The target is a protein from the fungus Metarhizium that contains an RlpA-like double-psi beta-barrel domain, and the binder is a nanobody of 124 residues.

Target sequence: MYSITTAVAAILALTLTAKAQTISGQFTHYDIGLVACGETHDNTEMVAAISKDRFGPSTTLCGRKLRIHYEDKSAEVTIVDSCQDCSSSSLDLSPAAFTALVGSHEPGRVDGTWEFI

Starting nanobody: QVQLVESGGGLVQAGGSLKVSCAASGRTDSIHFMAWFRQAPGKEREFVSGIFWNGNTYYADSVKGRFTISRDNTKNTVSLQMDSLKPEDTAVYYCAAHSRYPGGSLLREENYYWGQGTQVTVSS

Computed backbone of the complex, before any changes:
């Protein structure tokens, strides 16, 4: 005489929720044209250059999107270029991206935050 | 802090080939983009070809398929192989380098370091 007991094992899948690290740095702006990612862009596009040390020797970051923040404003930009002398926390933005955050090109440089998305 | 010296210019018949080279010295670790420009008499200087530090290349439409830019990493040199030369390719060819600072643009000639140029003459 034996009893069969059906046990339903709940497997708890651990979901890793990784939040993008917010980076504090400086934003500058430049006129776009030929870029390190191998395309040509213009000043009306929402694009950016990232530091050489983050960009690396390949095009792995090309097309990667960032969210950029300044005061109560934010925008999305696409990495298309490398900035040789930018610090690892800084971005060199297209005029369109800089204006969307700051409202004008008059400041050459502002402090802001950004993260990979 | 970057010095550029061109070499390899000369006289060649139409349909011929020529190679110009550019040796960079000084603070070459700061070079982001190297390019060839050319200027014919009475004309504005125009972009010919360029190469990024990661190997990506660009060509003006007028030279695509005829000119090839290349880079020798061991000697900090950039070369332009010019094939199927035409009389309209006659110009002084300038080597240029750009360090790509924040706010610096590849579209502005004042942001480049310039060589002295080498003459290329294509006779018909």
């Amino acid at each position: 005489m034996y009893s069969i007991t059906t046990a339903v094992a709940a497997i708890l899948a651990l979901t890793l929720t990784a939040k993008a690290q917010t980076i504090s740095g400086q934003f500058t702006h430049y006129d776009i044209g030929l870029v390190a990612c191998g395309e040509t862009h213009d000043n009306t596009e929402m694009v950016a250059a990232i530091s050489k040390d983050r960009f690396g020797p390949s095009t792995t970051l090309c097309g990667r999107k960032l969210r950029i923040h300044y005061e109560d404003k934010s925008a999305e930009v696409t990495i298309v270029d490398s900035c040789q002398d930018c610090s690892s926390s800084s971005l060199d933005l297209s005029p369109a991206a800089f204006t969307a955050l700051v409202g004008s090109h008059e400041p050459g440089r502002v402090d802001g935050t950004w993260e990979f998305i | 802090q970057v010095q550029l010296v061109e070499s390899g210019g000369g006289l060649v018949q139409a349909g011929g080939s020529l190679k110009v080279s550019c040796a960079a010295s000084g603070r070459t670790d700061s070079i982001h983009f190297m390019a060839w420009f050319r200027q014919a008499p009475g004309k504005e200087r125009e972009f010919v070809s360029g190469i990024f530090w990661n190997g990506n290349t660009y060509y003006a439409d007028s030279v695509k398929g005829r000119f090839t830019i290349s880079r020798d990493n061991t000697k900090n040199t950039v070369s332009l192989q010019m094939d199927s030369l035409k009389p309209e390719d006659t110009a002084v060819y300038y080597c240029a380098a750009h360090s790509r600072y924040p706010g610096g643009s590849l579209l502005r000639e004042e942001n480049y370091y310039w060589g002295q140029g080498t003459q290329v003459t294509v006779s018909s």

The site includes a largely loop-shaped stretch from target T28 to T40, a helix and loop from K52 to T59, and an acid-rich patch comprising D81 to C86 and D92. Numbering runs sequentially along each chain, without an antibody scheme, and residues belong to the binder unless marked as the target's. Every structure and outcome here is computed, and no affinity has been measured. Each variant is compared with the parent, the best design so far.

Problem: Suppose R100P were present in CDR3. Would the nanobody be predicted to bind more poorly?

Solution: Yes, far more poorly. R100 forms salt bridges with target D81 and D92, hydrogen-bonds to target Y30, packs against Y30 and C83, and pairs its backbone with target Q84. Proline has neither the charge nor a backbone NH, which probably explains why no reliable complex emerges. R100 stays.

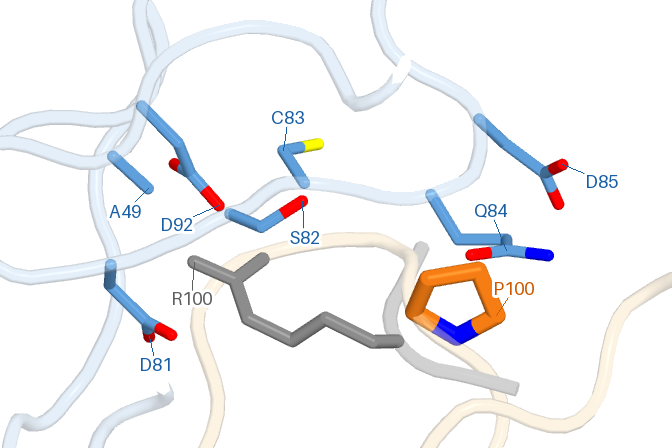
R100P laid onto the parent's pose near target D81, Q84 and D92, with the old side chain gray, the new one orange and target residues blue. In every panel, a dashed line is a polar contact in that particular model; some don't hold up in repeat predictions, and the text doesn't count them.

Problem: Which direction does predicted binding move with R108V in CDR3?

Solution: Sharply downward. R108 forms a salt bridge with target D31, which a short, uncharged valine cannot do, and the variant finds no dependable pose. Losing the bridge may contribute, though the arginine could also support its own loop. The parent is kept.

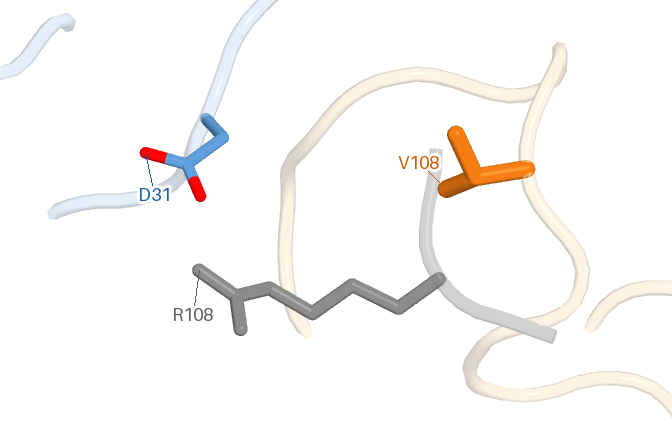
R108V placed on the parent's pose, with target D31.

Problem: Sort G104S, in CDR3, into one of three predicted bins: stronger binder, weaker binder, or no change.

Solution: Stronger binder. The glycine only grazes target Y30 and D92, and the serine grazes just Y30, so contacts do not explain the gain. Serine may restrain a flexible loop. This variant becomes the parent.

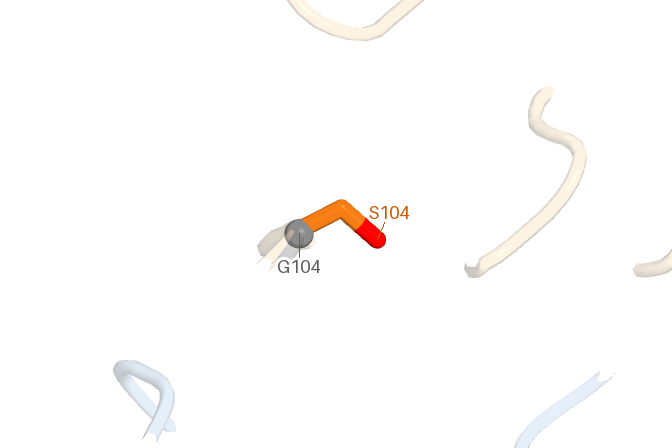
G104S, with no target residue near enough to be drawn.

Problem: After S99M in CDR3, is the nanobody expected to bind more or less avidly?

Solution: Apparently neither. Serine and methionine both just brush target Q84, so the longer, greasier side chain seems to find nothing to grip. S99 is retained.

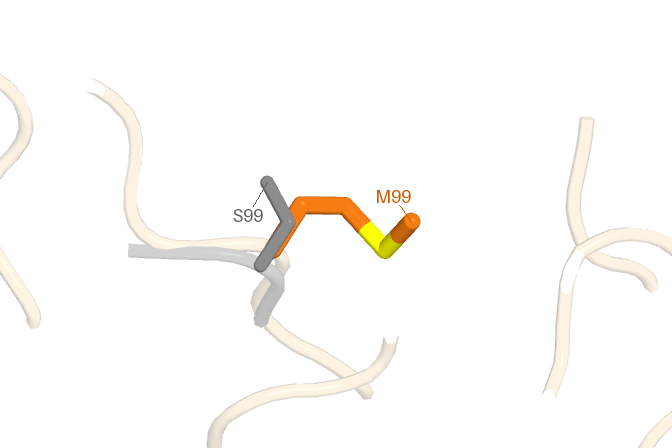
S99M, with no target residue within drawing range.

Problem: Is N54F, in CDR2, predicted to be harmful or helpful?

Solution: Neither, apparently. A hydrogen bond to the backbone of target A36 gives way to packing against target A36, F55, P57, S58 and T59. Elsewhere, L107 gains contact with target G33 while F52 loses target L34. The gains and losses may cancel, and the mutation is dropped.

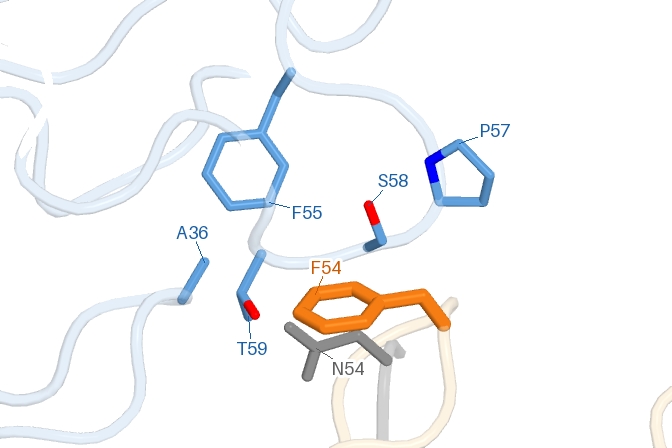
N54F beside target A36, F55, P57, S58 and T59.

Problem: Suppose CDR3 carried P102V. Would the model make this a poorer binder?

Solution: Yes, a much poorer one. P102 rests against target C83, D85 and C86, and with valine the binder cannot be placed with confidence. Valine is also hydrophobic, so the cause may lie in how this particular loop behaves without proline's rigidity. The parent stands.

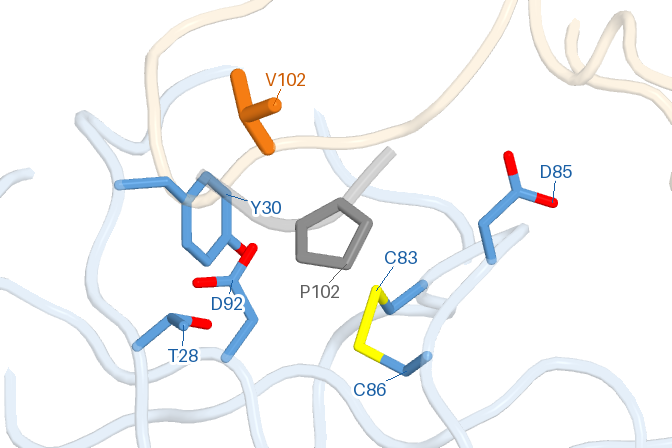
P102V overlaid on the parent's pose near target T28, C83, D85 and C86.

Problem: Which way does computed binding move with S99M, Y101L and P102V together in CDR3?

Solution: Nowhere; it stays about flat. M99 brushes target Q84 as serine does, and L101 takes over tyrosine's packing on target D85. V102 keeps proline's contacts, adds target T28, and makes a backbone hydrogen bond to D85, plausibly through the NH that proline lacks. Valine's effect thus appears to depend on its neighbors. The set is not adopted.

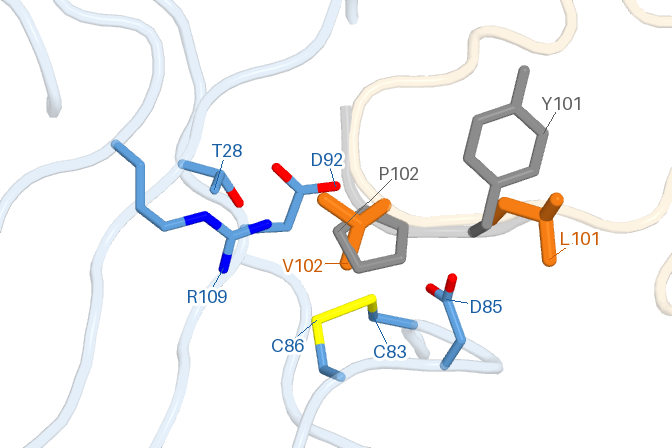
P102V and Y101L near target T28, C83, D85 and C86.

Problem: Sort the combination of D29S in CDR1, N54G in CDR2 and P102D in CDR3 by its prediction: stronger, weaker, or no change.

Solution: Weaker, by a wide margin. In the parent, the D29 backbone bonds to target Q84, N54 bonds to the backbone of target A36, and P102 packs on target C83, D85 and C86. The variant has no trustworthy pose. An aspartate near target D85 could be repelled, but no mutation can be blamed individually, and all are discarded.

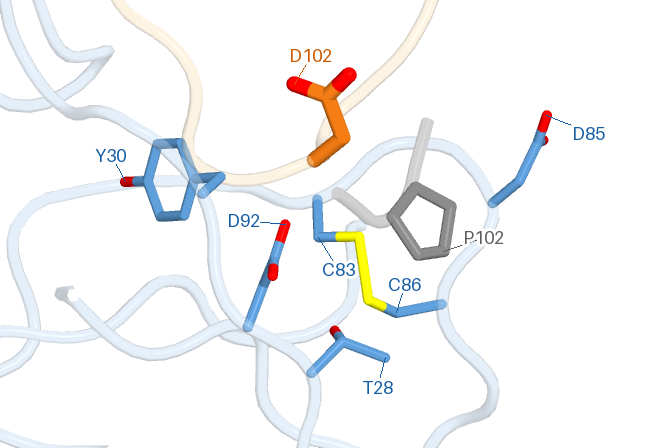
P102D set on the parent's pose near target C83, D85, C86 and D92.

Problem: After F52Q and N54L in CDR2 and Y101D in CDR3, is the nanobody modelled to bind more or less avidly?

Solution: Far less avidly, it seems. No convincing complex forms. Polar glutamine replaces the ring lying on target L34, V35 and A36, leucine cannot make N54's bond to target A36, and aspartate puts a like charge where Y101 packs on target D85. Any of these could matter, and none is kept.

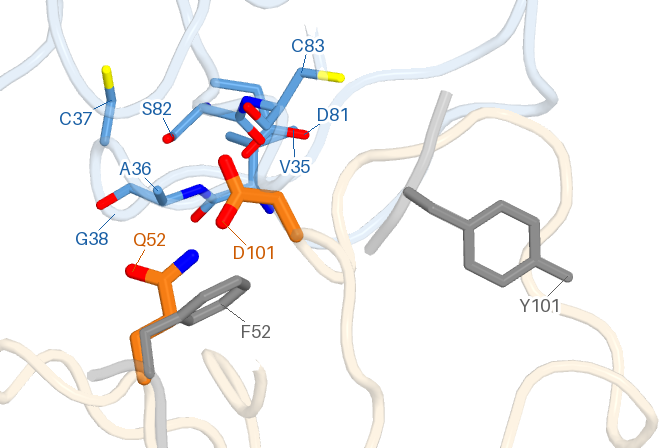
F52Q and Y101D laid onto the parent's pose, with target V35, A36, D81 and S82.

Problem: Is N56V in CDR2, together with Y101L and P102V in CDR3, predicted to harm or help?

Solution: It helps, apparently. N56 bonds to the backbone of target A36 and packs on target G38, whereas V56 only skims target V35 to G38 and T59. L101 extends tyrosine's packing from target D85 to Q84, and V102 again adds target T28 and a backbone bond to D85. The earlier set with L101 and V102 was neutral, but it differs at both 56 and 99, so credit goes to the combination. All three mutations enter the parent.

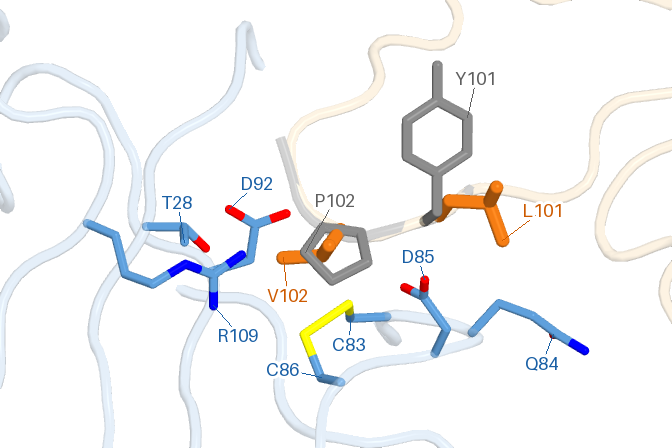
P102V and Y101L beside target T28, C83, Q84, D85 and C86.

Problem: Suppose Y58W in CDR2 accompanied R100W and L106K in CDR3. Would poorer binding be expected?

Solution: Yes, far poorer. The variant yields no credible pose. Tryptophan cannot replace R100's salt bridges to target D81 and D92, and lysine brings charge to where L106 packs on target L34. W58 may also crowd target L34, G38 and E39, which Y58 contacts. The result fits a need for R100 without isolating it, and the parent is unchanged.

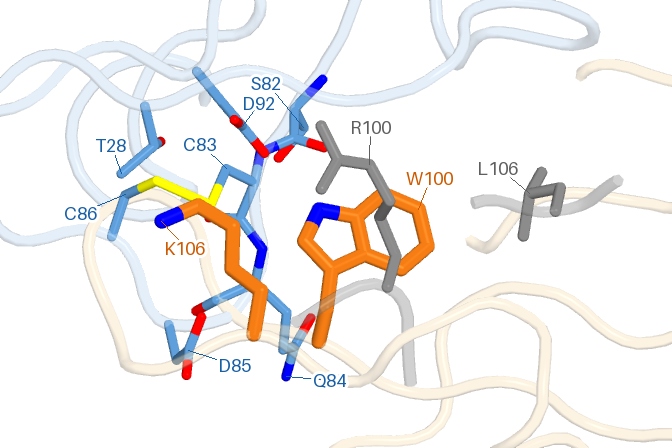
R100W and L106K superposed on the parent's pose, with target S82 to C86 and D92.

Problem: In which direction does F52M, in CDR2, move predicted binding?

Solution: Steeply downward. F52 covers target L34, V35 and A36, and methionine leaves the binding pose uncertain. Since methionine is also nonpolar, this patch seems to call for a flat, rigid ring as well as hydrophobicity. F52 stays.

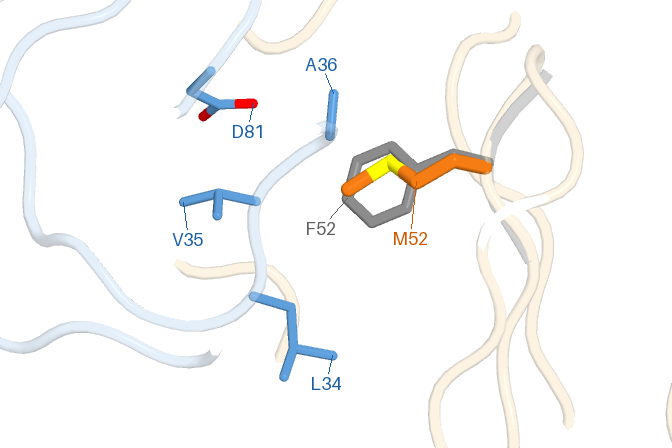
F52M placed on the parent's pose beside target L34, V35 and A36.

Problem: Which predicted bin takes F33I in CDR1 with S99Y and G103N in CDR3: stronger, weaker, or no change?

Solution: Weaker. F33 packs on target L34, which isoleucine scarcely reaches. Y99, like serine, only grazes target Q84. N103 keeps glycine's backbone bond to target D92 and adds a bond to the backbone of target H29. Thinner packing on L34 or strain from replacing glycine might outweigh that addition, but the effects cannot be separated. The set is rejected.

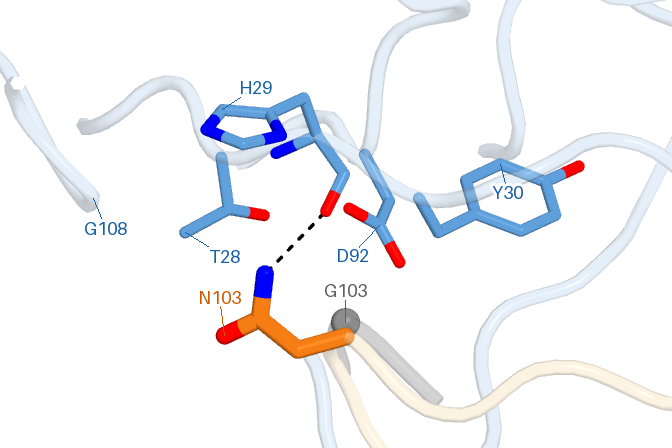
G103N near target T28, H29, Y30 and D92.

Problem: After Y58H in CDR2, is binding predicted to be more or less avid?

Solution: More avid, it seems. Histidine keeps tyrosine's packing on target L34, G38 and E39 and its bond to the backbone of target V35, losing the one to E39. In CDR1, S30 gains a backbone bond to target Q84, while H32 gains packing on target K52 and a bond to the backbone of target S82. The smaller ring may let the nanobody settle differently.

N54's bond to target A36 and R108's salt bridge to target D31 both disappear, so that bridge looks dispensable in this setting. This variant is the new parent.

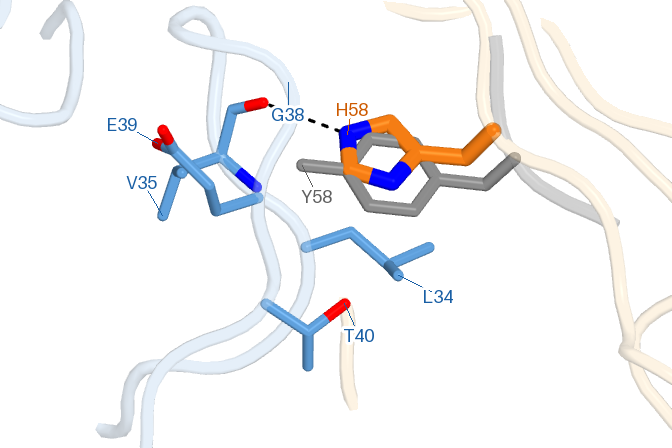
Y58H beside target L34, V35, G38 and E39.

Problem: Is H58V, at that CDR2 position, harmful or helpful in the prediction?

Solution: Harmful, apparently. Valine still packs on target L34 and G38 but loses target E39 and the bond to target V35. H32 loses its K52 packing and S82 bond on the target, and W53 leaves target F55. Smaller size alone is evidently not enough, and a ring able to hydrogen-bond seems preferable. H58 remains.

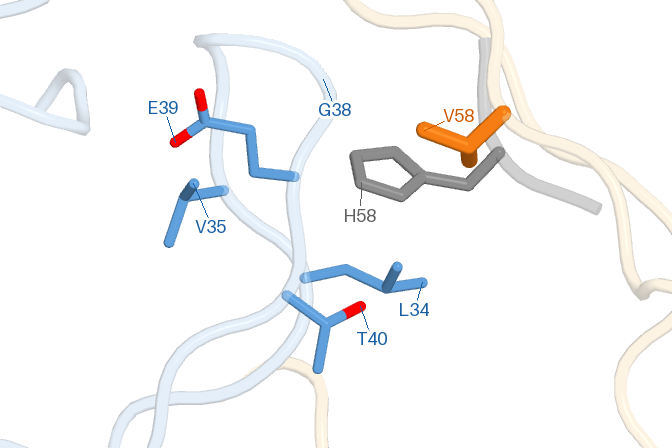
H58V near target L34, V35, G38 and E39.

Problem: Suppose S105I were made in CDR3. Would the computed binding be poorer?

Solution: Yes, much poorer. S105 packs on target D31 and hydrogen-bonds to its backbone, while isoleucine holds no lasting contact. H32's bond to target S82 and R100's packing on target C83 also vanish. A bulky side chain without a hydroxyl probably unsettles the loop. S105 is kept.

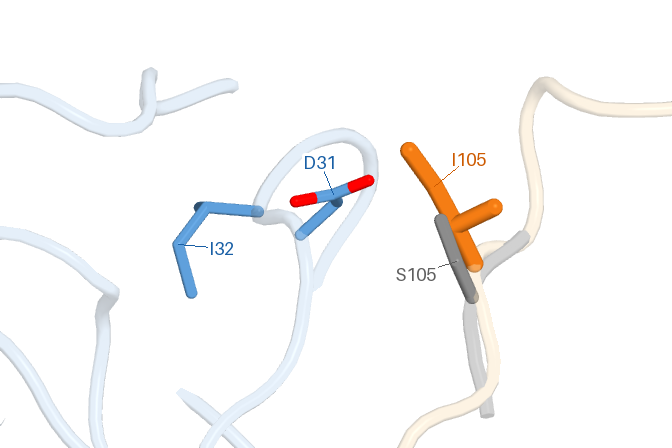
S105I beside target D31 and I32.

Problem: Which direction does predicted binding take with F33W in CDR1?

Solution: It stays roughly flat. Either ring packs on target L34, although the variant loses H32's bond to target S82. The larger aromatic seems tolerated without adding anything, and F33 stays.

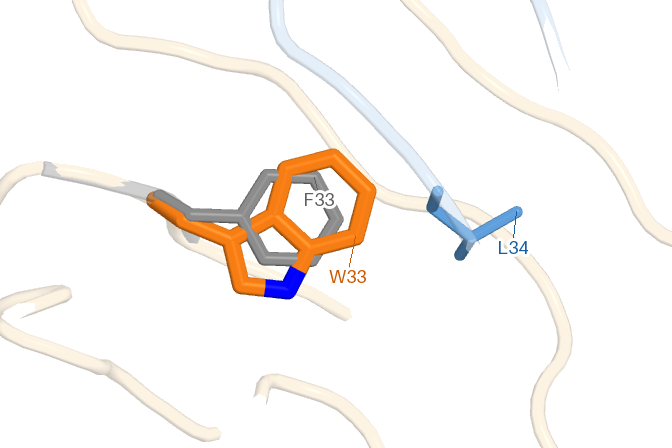
F33W next to target L34.

The best design overall carries N56V, Y58H, Y101L, P102V and G104S. It is predicted to bind far better than the starting nanobody, with a confidently modelled interface.

Final sequence: QVQLVESGGGLVQAGGSLKVSCAASGRTDSIHFMAWFRQAPGKEREFVSGIFWNGVTHYADSVKGRFTISRDNTKNTVSLQMDSLKPEDTAVYYCAAHSRLVGSSLLREENYYWGQGTQVTVSS

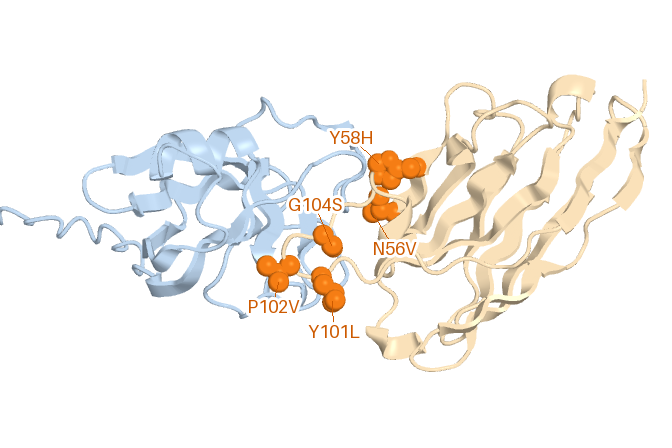
The final complex, with the target pale blue, the binder pale orange and the side chains that differ from the start as orange spheres.

Against the target's acidic patch, the predictions favor arginine at 100, reaching target D81 and D92, along with backbone bonds from CDR3 to target Q84, D85 and D92. Leucine at 101 and valine at 102 suit the surface around target C83 to C86 when accompanied by V56, although V102 fares badly alone. Small polar serines are favored at 104 and at 105, which holds target D31. R108 is worth keeping even though its salt bridge does not persist.

Around target L34 to E39, the predictions favor nonpolar cover from F33, F47, F52 and L106, with histidine at 58 bonding to the backbone of target V35. Extra bulk at 33, 54 or 99 brings no predicted gain. They disfavor proline at 100, valine at 58 or 108, methionine at 52 and isoleucine at 105. Acidic residues at 101 or 102 also look unfavorable, though that evidence comes only from combined mutations.